# Minibinder mutations against a DUF4402 domain-containing protein

A glutamine flanked by arginines marked the middle of the site on this target, a DUF4402 domain-containing protein from Caulobacteraceae. An 87-residue minibinder met the target's strands with its first and third helices. All structures and binding outcomes here were predicted by computation, and none came from an experiment.

Target sequence: MRSSWVVVAVMALLSLAACERRDAATPTSTPEATFQHRLSGDISGDYRPTGDASIQPVASLFIGQVEAFAAWEGGSRASPPLILSLTGPQGEVTVLPDAYVVTDDRIQMRGSAPGMGPVELSARIDQGALATARRNLGDQTPVVTGTVSVNGRRTSFTLSWWGGD

Starting binder: GRLPPEEAERRFEEIMDEMDRAFEENPAEERRNGPSPASAAALLAAIAPLAERLEALAELVPEDSTVRAQVGFDRDWLRRMRERLQR

Predicted starting complex, target first:
């Protein structure tokens, strides 16, 4: 006789908890991806390792035209303004930006490499070397110099301007 | 007052140059062996004052400035690095 009472009370209590745990209105300030550029010149093109590529994790960096940055920041995903290629254990891995801040002097980019983890890149742009490379095809003076972190493991890299977009 | 944009950019790049030197002088991630706890701690100690200087610089610029966004990017990156190195 007493057991019937307890069972009824338990069933009533379970029906209310689910709604409050799945509150879609929990406003986690999801950190919005920061996509920002401040460019006065043209830094677009293909950037490839200076010297011996076999000792660097960066296989290439593509930088789009300023319009690609503006379009990406406006929500377009058709033409990535940054495409990073890394050498991984299964071959090259493409990394698209989850965040970036790009100026005439520096590229800062964050993304994820499938099978390798979080990627962070920070590199200085040498505008003088870039101007020289644009005038003198085949110039291998380093233009982009910095570090890339893959799952917390930081490695230095240098890139030359291979050619325009 | 607030810093002019060009001065803020110069100070940001000076701090980043010092950050790059700190990483070169405190290699915590080696290809063969990975970081030791002592090497990780030394790197984190070397970059801590530079991170403080980045935050101080951010206080001298408008909220919507490029330098403020760059410092924010570094803050997030350094936090993730610390988490991975300290386990």
């Amino acid at each position: 006789m007493r057991s019937s009472w307890v069972v009824v009370a338990v069933m009533a209590l379970l029906s209310l908890a689910a709604c409050e745990r799945r509150d879609a209105a929990t406003p986690t300030s999801t950190p919005e991806a920061t996509f920002q550029h401040r460019l006065s010149g043209d830094i677009s093109g293909d950037y490839r390792p200076t010297g011996d590529a076999s000792i660097q994790p960066v296989a290439s960096l593509f930088i789009g035209q300023v319009e690609a940055f503006a379009a990406w920041e406006g929500g377009s995903r058709a033409s990535p303004p940054l495409i990073l290629s890394l050498t991984g254990p299964q071959g090259e891995v493409t990394v698209l930006p989850d965040a970036y801040v790009v100026t005439d002097d520096r590229i800062q980019m964050r993304g994820s490499a499938p099978g390798m983890g979080p990627v962070e890149l920070s590199a200085r742009i040498d505008q003088g070397a870039l101007a020289t490379a644009r005038r003198n095809l085949g110039d291998q003076t380093p233009v982009v110099t910095g570090t890339v972190s893959v799952n917390g493991r930081r490695t230095s890299f240098t890139l030359s301007w291979w050619g325009g977009d | 007052g607030r810093l002019p944009p060009e001065e803020a950019e110069r100070r940001f790049e000076e701090i980043m140059d010092e950050m790059d030197r700190a990483f070169e002088e405190n290699p915590a991630e080696e290809r063969r062996n990975g970081p030791s706890p002592a090497s990780a701690a030394a790197l984190l100690a070397a970059i801590a004052p530079l991170a403080e200087r980045l935050e101080a610089l951010a206080e001298l610029v408008p909220e919507d400035s490029t330098v403020r966004a760059q410092v924010g990017f570094d803050r997030d990156w350094l936090r993730r690095m610390r988490e991975r190195l300290q386990r």

Each trial mutated the working design, meaning the best binder so far, and was compared with it. Mutations were carried forward only where stated.

## Trial 1: p.Arg80Glu

Binder Arg80, on helix 3, formed a salt bridge with target Glu120 while lying near target Arg110. With glutamate there, computed binding went down. The new residue made no lasting contact, and the charge reversal probably turned attraction to Glu120 into repulsion.

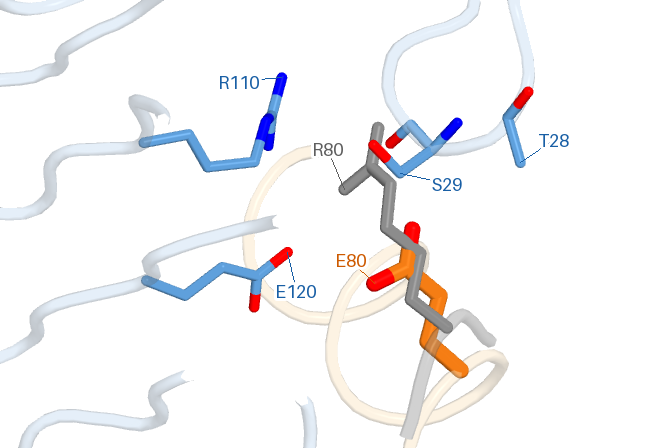
The p.Arg80Glu site, with the old side chain gray, the new one orange, and target residues including Arg110 and Glu120 blue. These views use one predicted model apiece and draw its polar contacts as dashes; the text goes by what most predictions agree on, which may be fewer bonds.

## Trial 2: p.Phe73Trp

Binder Phe73, on helix 3, rested against target Ala99, Tyr100, Gln108, Met109 and Arg110. Predicted affinity was far lower with tryptophan. The binder could not be placed reliably, so contacts offered no explanation, though the larger ring may have been hard to accommodate in this particular design.

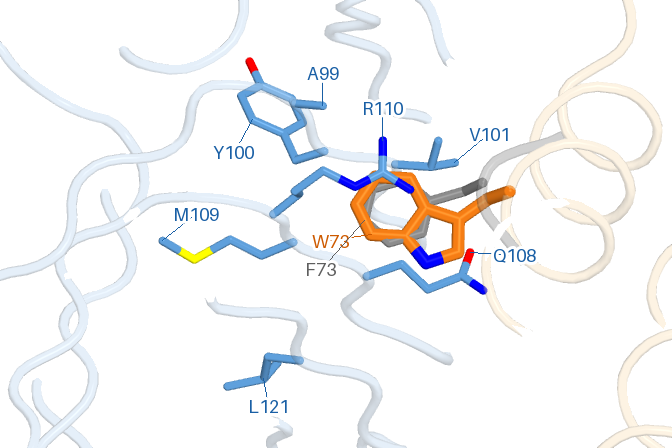
Mutation p.Phe73Trp with target Ala99 to Val101 and Gln108 to Arg110.

## Trial 3: p.Asp17Pro, p.Glu29Ala and p.Phe73Leu

In the binder, Asp17 on helix 1 paired with target Arg124, loop residue Glu29 grazed target Gly152 to Arg154, and Phe73 covered the central patch. Computed binding went down sharply. The binder shifted, Pro17 and Ala29 held no stable contacts, and Leu73 lay against target Tyr100, Val101 and Gln108. Proline may have distorted the helix, but no mutation was tested alone.

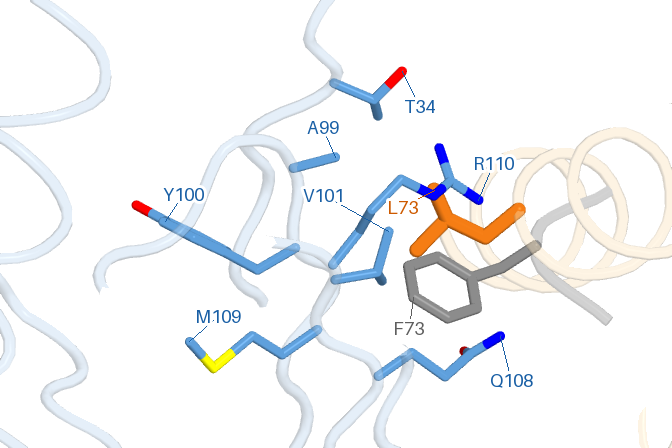
Mutation p.Phe73Leu with target residues including Tyr100, Val101 and Gln108.

## Trial 4: p.Asp76Val

Valine replaced binder Asp76, a helix 3 residue salt-bridged to target Arg110. The result was much lower predicted affinity. Val76 still leaned on Arg110, but the binder moved. A branched, nonpolar side chain plausibly suited neither the helix nor its charged neighbor.

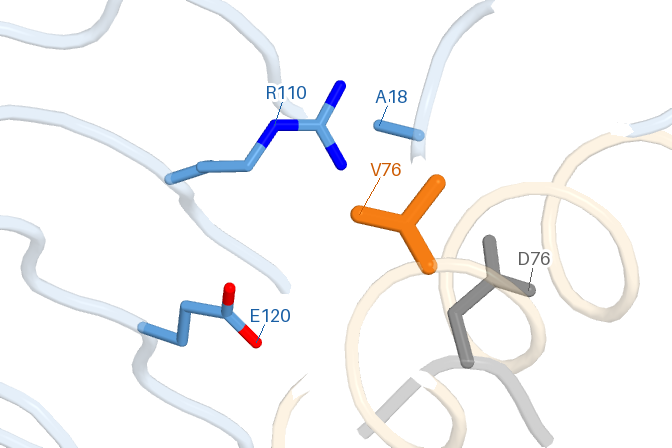
Mutation p.Asp76Val with target Ala18, Arg110 and Glu120.

## Trial 5: p.Arg31Glu, p.Val61Met and p.Asp74Glu

Binder loop residues Arg31 and Val61 had no consistent target partners, while Asp74 on helix 3 hydrogen-bonded to target Gln108. Computed binding went up, and all three mutations entered the working design. The longer Glu74 reached target Ser122 as well as Gln108, and the loop positions remained unengaged. The extra reach may have helped, although its effect could not be separated from the loop changes.

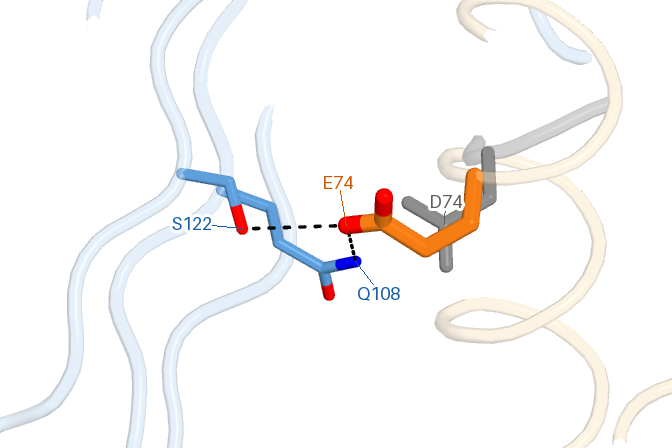
Mutation p.Asp74Glu with target Gln108 and Ser122.

## Trial 6: p.Gln70Thr, p.Asp76Leu and p.Trp77His

Along binder helix 3, Gln70 touched target Val101 and Gln108, Asp76 paired with target Arg110, and Trp77 covered a target patch including Glu120, Ser149 and Arg154. Predicted affinity came out far lower. Thr70 and Leu76 made only glancing contacts, while His77 hydrogen-bonded to Glu120 and Arg154. Reduced packing along the helix probably outweighed those new bonds.

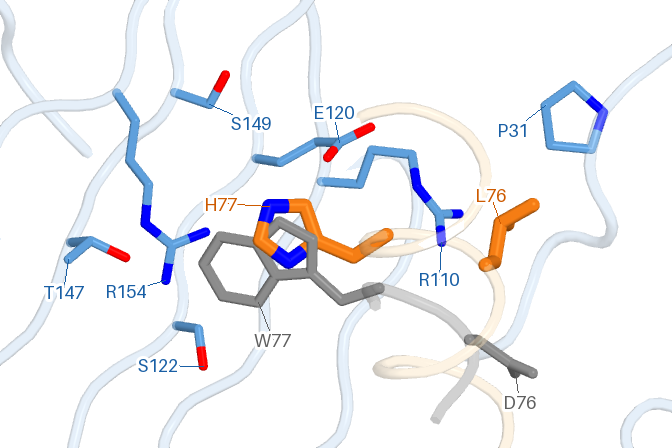
Mutations p.Trp77His and p.Asp76Leu with target residues including Arg110, Glu120 and Arg154.

## Trial 7: p.Thr66Leu

Binder Thr66, early in helix 3, lightly brushed target Gln36, Arg38, Val101 and Thr103. Leucine left computed binding about the same. It sat more fully against those same residues, which suggested that extra nonpolar contact on this partly polar patch was worth little.

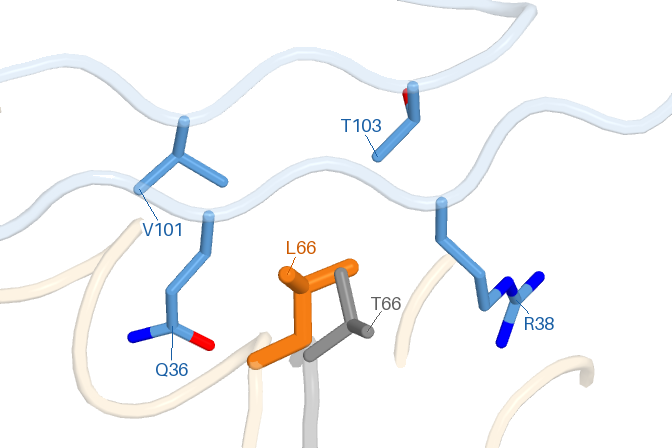
Mutation p.Thr66Leu with target Gln36, Arg38, Val101 and Thr103.

## Trial 8: p.Glu74Leu

Binder Glu74 hydrogen-bonded to target Gln108 and Ser122. With leucine, predicted affinity was essentially unchanged. Leu74 only skimmed Gln108. Elsewhere, binder Glu29 and Glu30 engaged target Arg154 as binder Trp77 left it, and binder Asp76 lost its bridge to target Arg110. These changes may have offset one another, and the hydrogen bonds of Glu74 appeared dispensable.

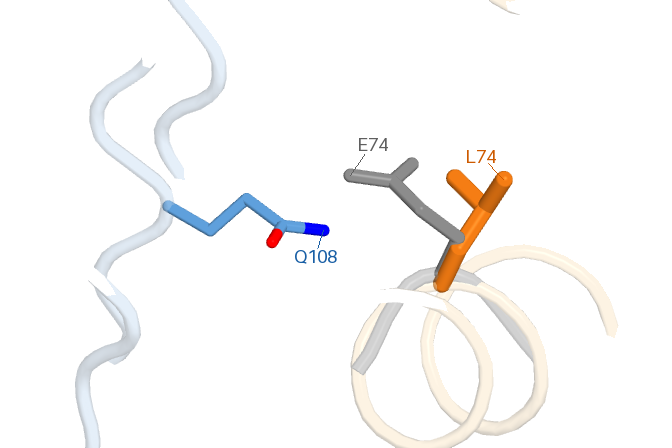
Mutation p.Glu74Leu with target Gln108, the old binder overlaid on the new pose.

## Trial 9: p.Glu13Trp

On helix 1, binder Glu13 lay against target Asp105 and formed a salt bridge with target Arg106. Computed binding went down steeply with tryptophan. The ring contacted both residues and target Arg124, but packing apparently could not replace a negative charge beside these arginines.

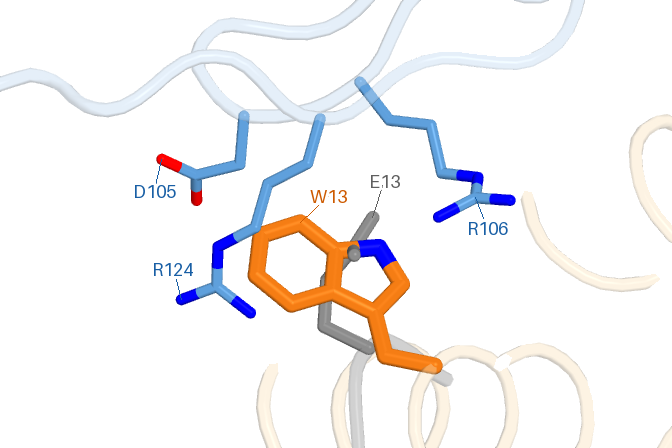
Mutation p.Glu13Trp with target Asp105, Arg106 and Arg124.

## Trial 10: p.Phe73Trp

In the working design from trial 5, binder Phe73 spanned target Ala99 to Val101 and Gln108 to Arg110. Tryptophan made little difference to predicted affinity. It kept Ala99 and Gln108 to Arg110 but gave up Tyr100 and Val101, and binder Asp76 lost its salt bridge. The contrast with trial 2 suggested that tolerance for the larger ring depended on the rest of the binder.

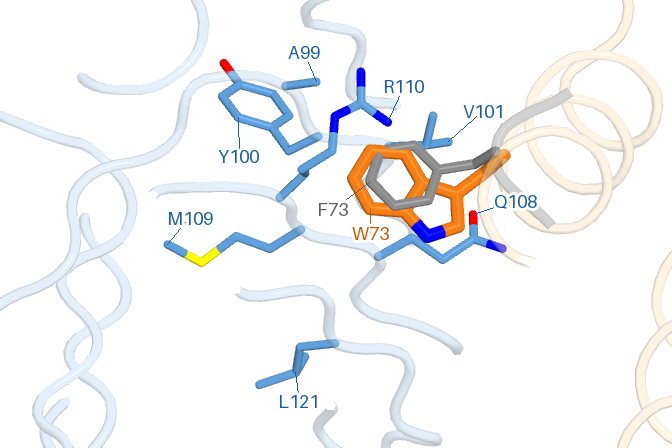
Mutation p.Phe73Trp with target residues including Ala99, Gln108, Met109 and Arg110.

## Trial 11: p.Glu29Arg

Binder loop residue Glu29 rested on target Arg154. Computed binding held roughly level after the charge reversal. Arg29 found no regular partner, so the original loop contact probably contributed little.

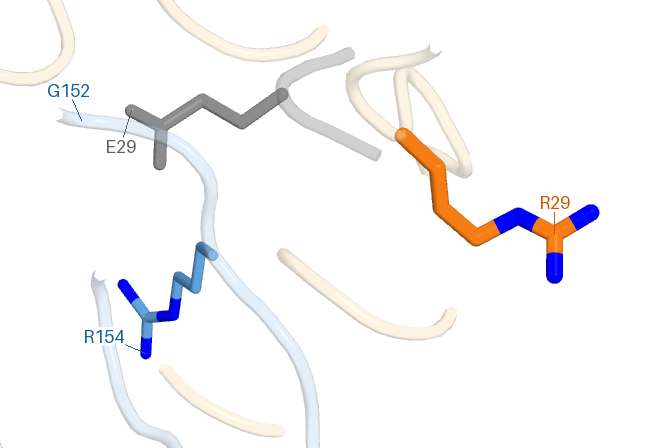
Mutation p.Glu29Arg with target Gly152 and Arg154.

## Trial 12: p.Phe73Tyr, p.Glu74Tyr and p.Arg84Asn

On binder helix 3, Phe73 occupied the central patch, Glu74 bonded to target Gln108 and Ser122, and Arg84 bonded to the backbone of target Gly152. Predicted affinity was much lower. In a shifted pose, Tyr73 hydrogen-bonded to the target backbone at Met109 and Leu121 but left Ala99 to Val101. Tyr74 scarcely reached Gln108, and Asn84 stayed against Gly152. The adjacent tyrosines may have displaced the helix, though individual effects were unresolved.

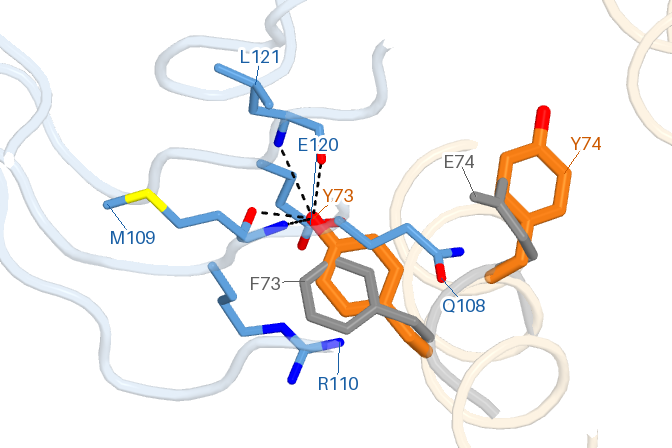
Mutations p.Phe73Tyr and p.Glu74Tyr with target residues including Gln108, Met109 and Leu121, the old binder overlaid.

## Trial 13: p.Gln70Tyr

Binder Gln70 lay on target Val101 and Gln108, with a backbone hydrogen bond to the latter. Predicted affinity was higher with tyrosine, which joined the working design. Tyr70 preserved those contacts, added packing against target Arg106 as binder Met16 lost it, and hydrogen-bonded to target Thr103. A broad ring with a polar tip seemed to suit this mixed surface.

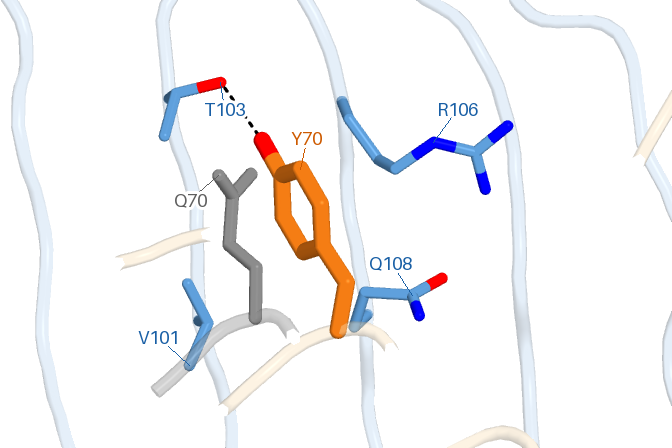
Mutation p.Gln70Tyr with target Val101, Thr103, Arg106 and Gln108.

## Trial 14: p.Met19Glu, p.Phe73Tyr and p.Arg84Tyr

In the binder, Met19 on helix 1 grazed target Arg154, Phe73 held the central patch, and Arg84 contacted target Asn151 to Arg153. Computed binding went down by a wide margin. The binder adopted a different pose, with Glu19 paired to Arg154, Tyr84 against target Trp5, and Tyr73 unengaged. As in trial 12, a hydroxyl at position 73 was a possible cause, but it was never tested alone.

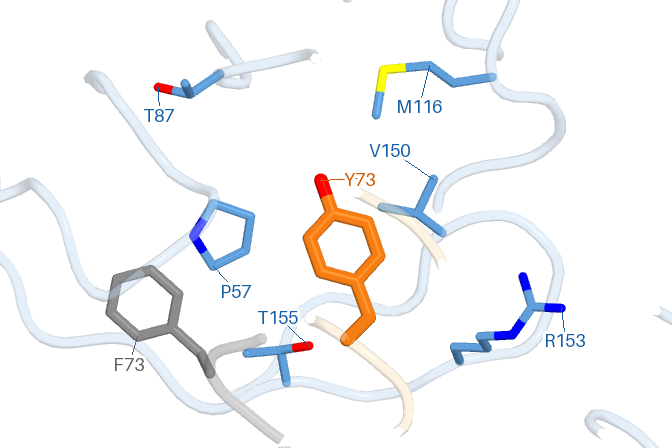
Mutation p.Phe73Tyr with target residues including Val150, Arg153 and Thr155, the old binder overlaid.

## Trial 15: p.Glu74Lys

Lysine replaced binder Glu74, the hydrogen-bond partner of target Gln108 and Ser122. Far lower predicted affinity followed. Lys74 paired with target Glu120 but approached target Arg154, and the shifted binder lost helix 1 salt bridges to target Arg38 and Arg124. Since leucine had been tolerated, the positive charge was a likelier cause than the missing hydrogen bonds.

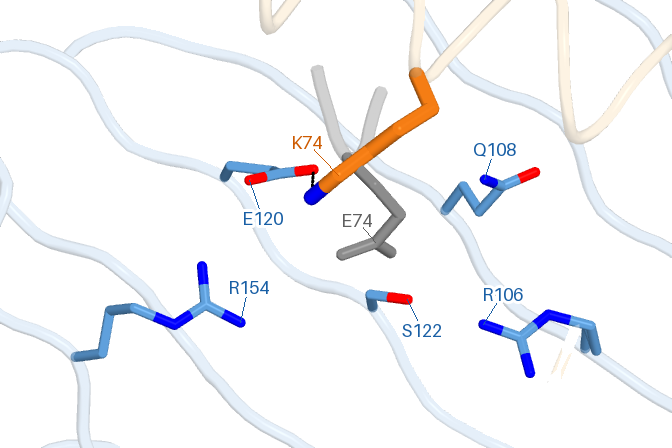
Mutation p.Glu74Lys with target residues including Gln108, Glu120, Ser122 and Arg154.

## Trial 16: p.Trp77Phe

Binder Trp77 sat against target Glu120, Ser149 and Arg154. Computed binding hardly moved with phenylalanine. The smaller ring covered the same residues, and binder Tyr70 settled against target Thr103. The full bulk of tryptophan therefore seemed unnecessary.

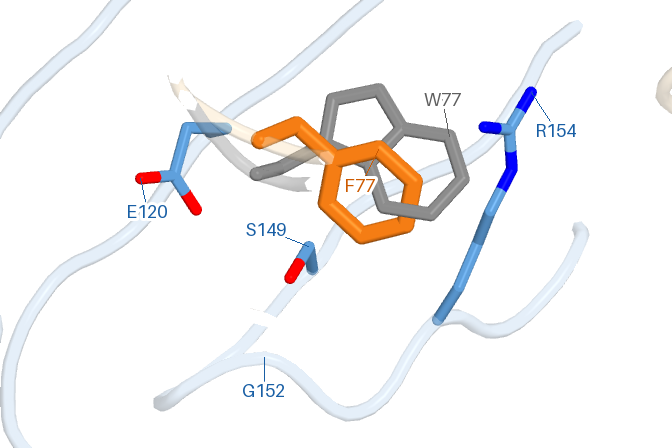
Mutation p.Trp77Phe with target Glu120, Ser149, Gly152 and Arg154.

## Trial 17: p.Trp77Tyr

Tyrosine replaced binder Trp77, which still lay on target Glu120, Ser149 and Arg154. Computed binding went up, and the mutation was kept. Tyr77 rested on Glu120 and Ser149 and hydrogen-bonded to Arg154. Comparison with phenylalanine pointed to the hydroxyl, although other contacts also changed: binder Asp64 gained a backbone hydrogen bond with target Arg38, while binder Glu9 and Arg80 lost their salt bridges.

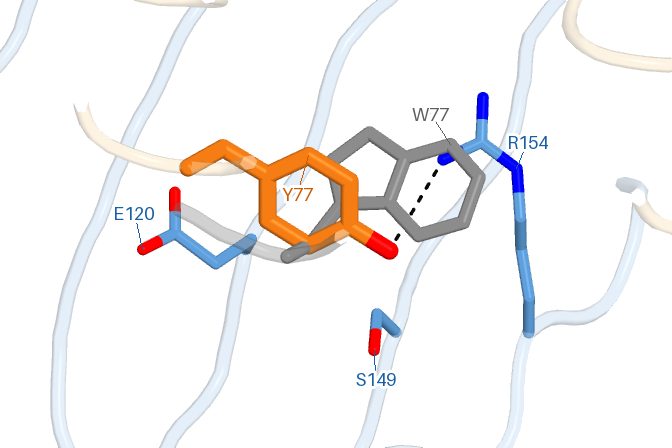
Mutation p.Trp77Tyr with target Glu120, Ser149 and Arg154.

## Trial 18: p.Glu13Ile

Binder Glu13 paired with target Arg106 and touched target Arg124. With isoleucine, predicted affinity was much lower. Ile13 hardly reached either arginine, the binder shifted, and its Tyr70 and Glu74 lost their hydrogen bonds to target Gln108. Together with trial 9, this suggested that the acidic side chain helped anchor the binder.

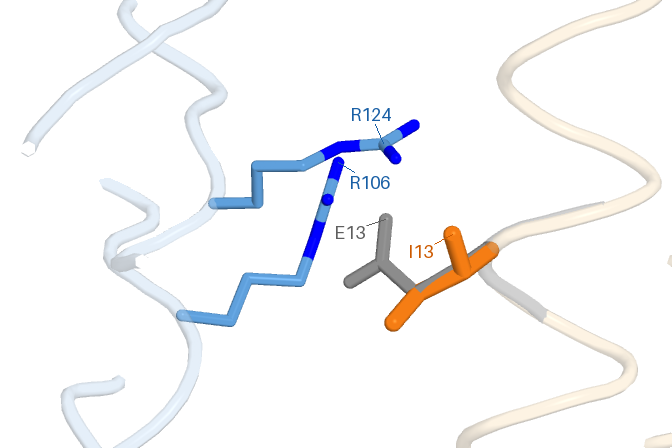
Mutation p.Glu13Ile with target Arg106 and Arg124, the old binder overlaid.

## What the predictions favored

The best design came from trial 17 and carried p.Arg31Glu, p.Val61Met, p.Gln70Tyr, p.Asp74Glu and p.Trp77Tyr. Its predicted affinity was far higher than the starting binder's, and its interface was modelled with confidence.

Final binder: GRLPPEEAERRFEEIMDEMDRAFEENPAEEERNGPSPASAAALLAAIAPLAERLEALAELMPEDSTVRAYVGFERDYLRRMRERLQR

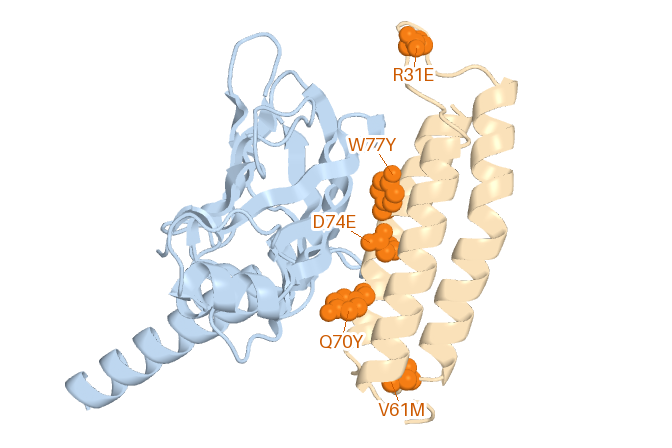
The whole final complex, with the target pale blue, the binder pale orange, and side chains that differ from the start as orange spheres.

The predictions favored a row of aromatic residues on binder helix 3. Tyrosine suited positions 70 and 77, where its ring could pack and its hydroxyl could reach target Thr103 or Arg154, respectively. Between them, Phe73 covered the strands around target Val101 and Gln108. Tryptophan there was neutral at best, and leucine or tyrosine appeared only in combinations with much lower predicted affinity.

On helix 1, the predictions favored acidic residues facing the target's arginines, most clearly binder Glu13 against target Arg106. Binder Asp17 and Asp20 paired with target Arg124 and Arg154 in the final model, though neither was tested alone. Binder position 74 accepted glutamate or leucine, while more packing at 66 or a charge reversal at 29 changed little. The changes to avoid, judged by computed binding, were hydrophobic residues at 13, lysine at 74, valine at 76 and glutamate at 80.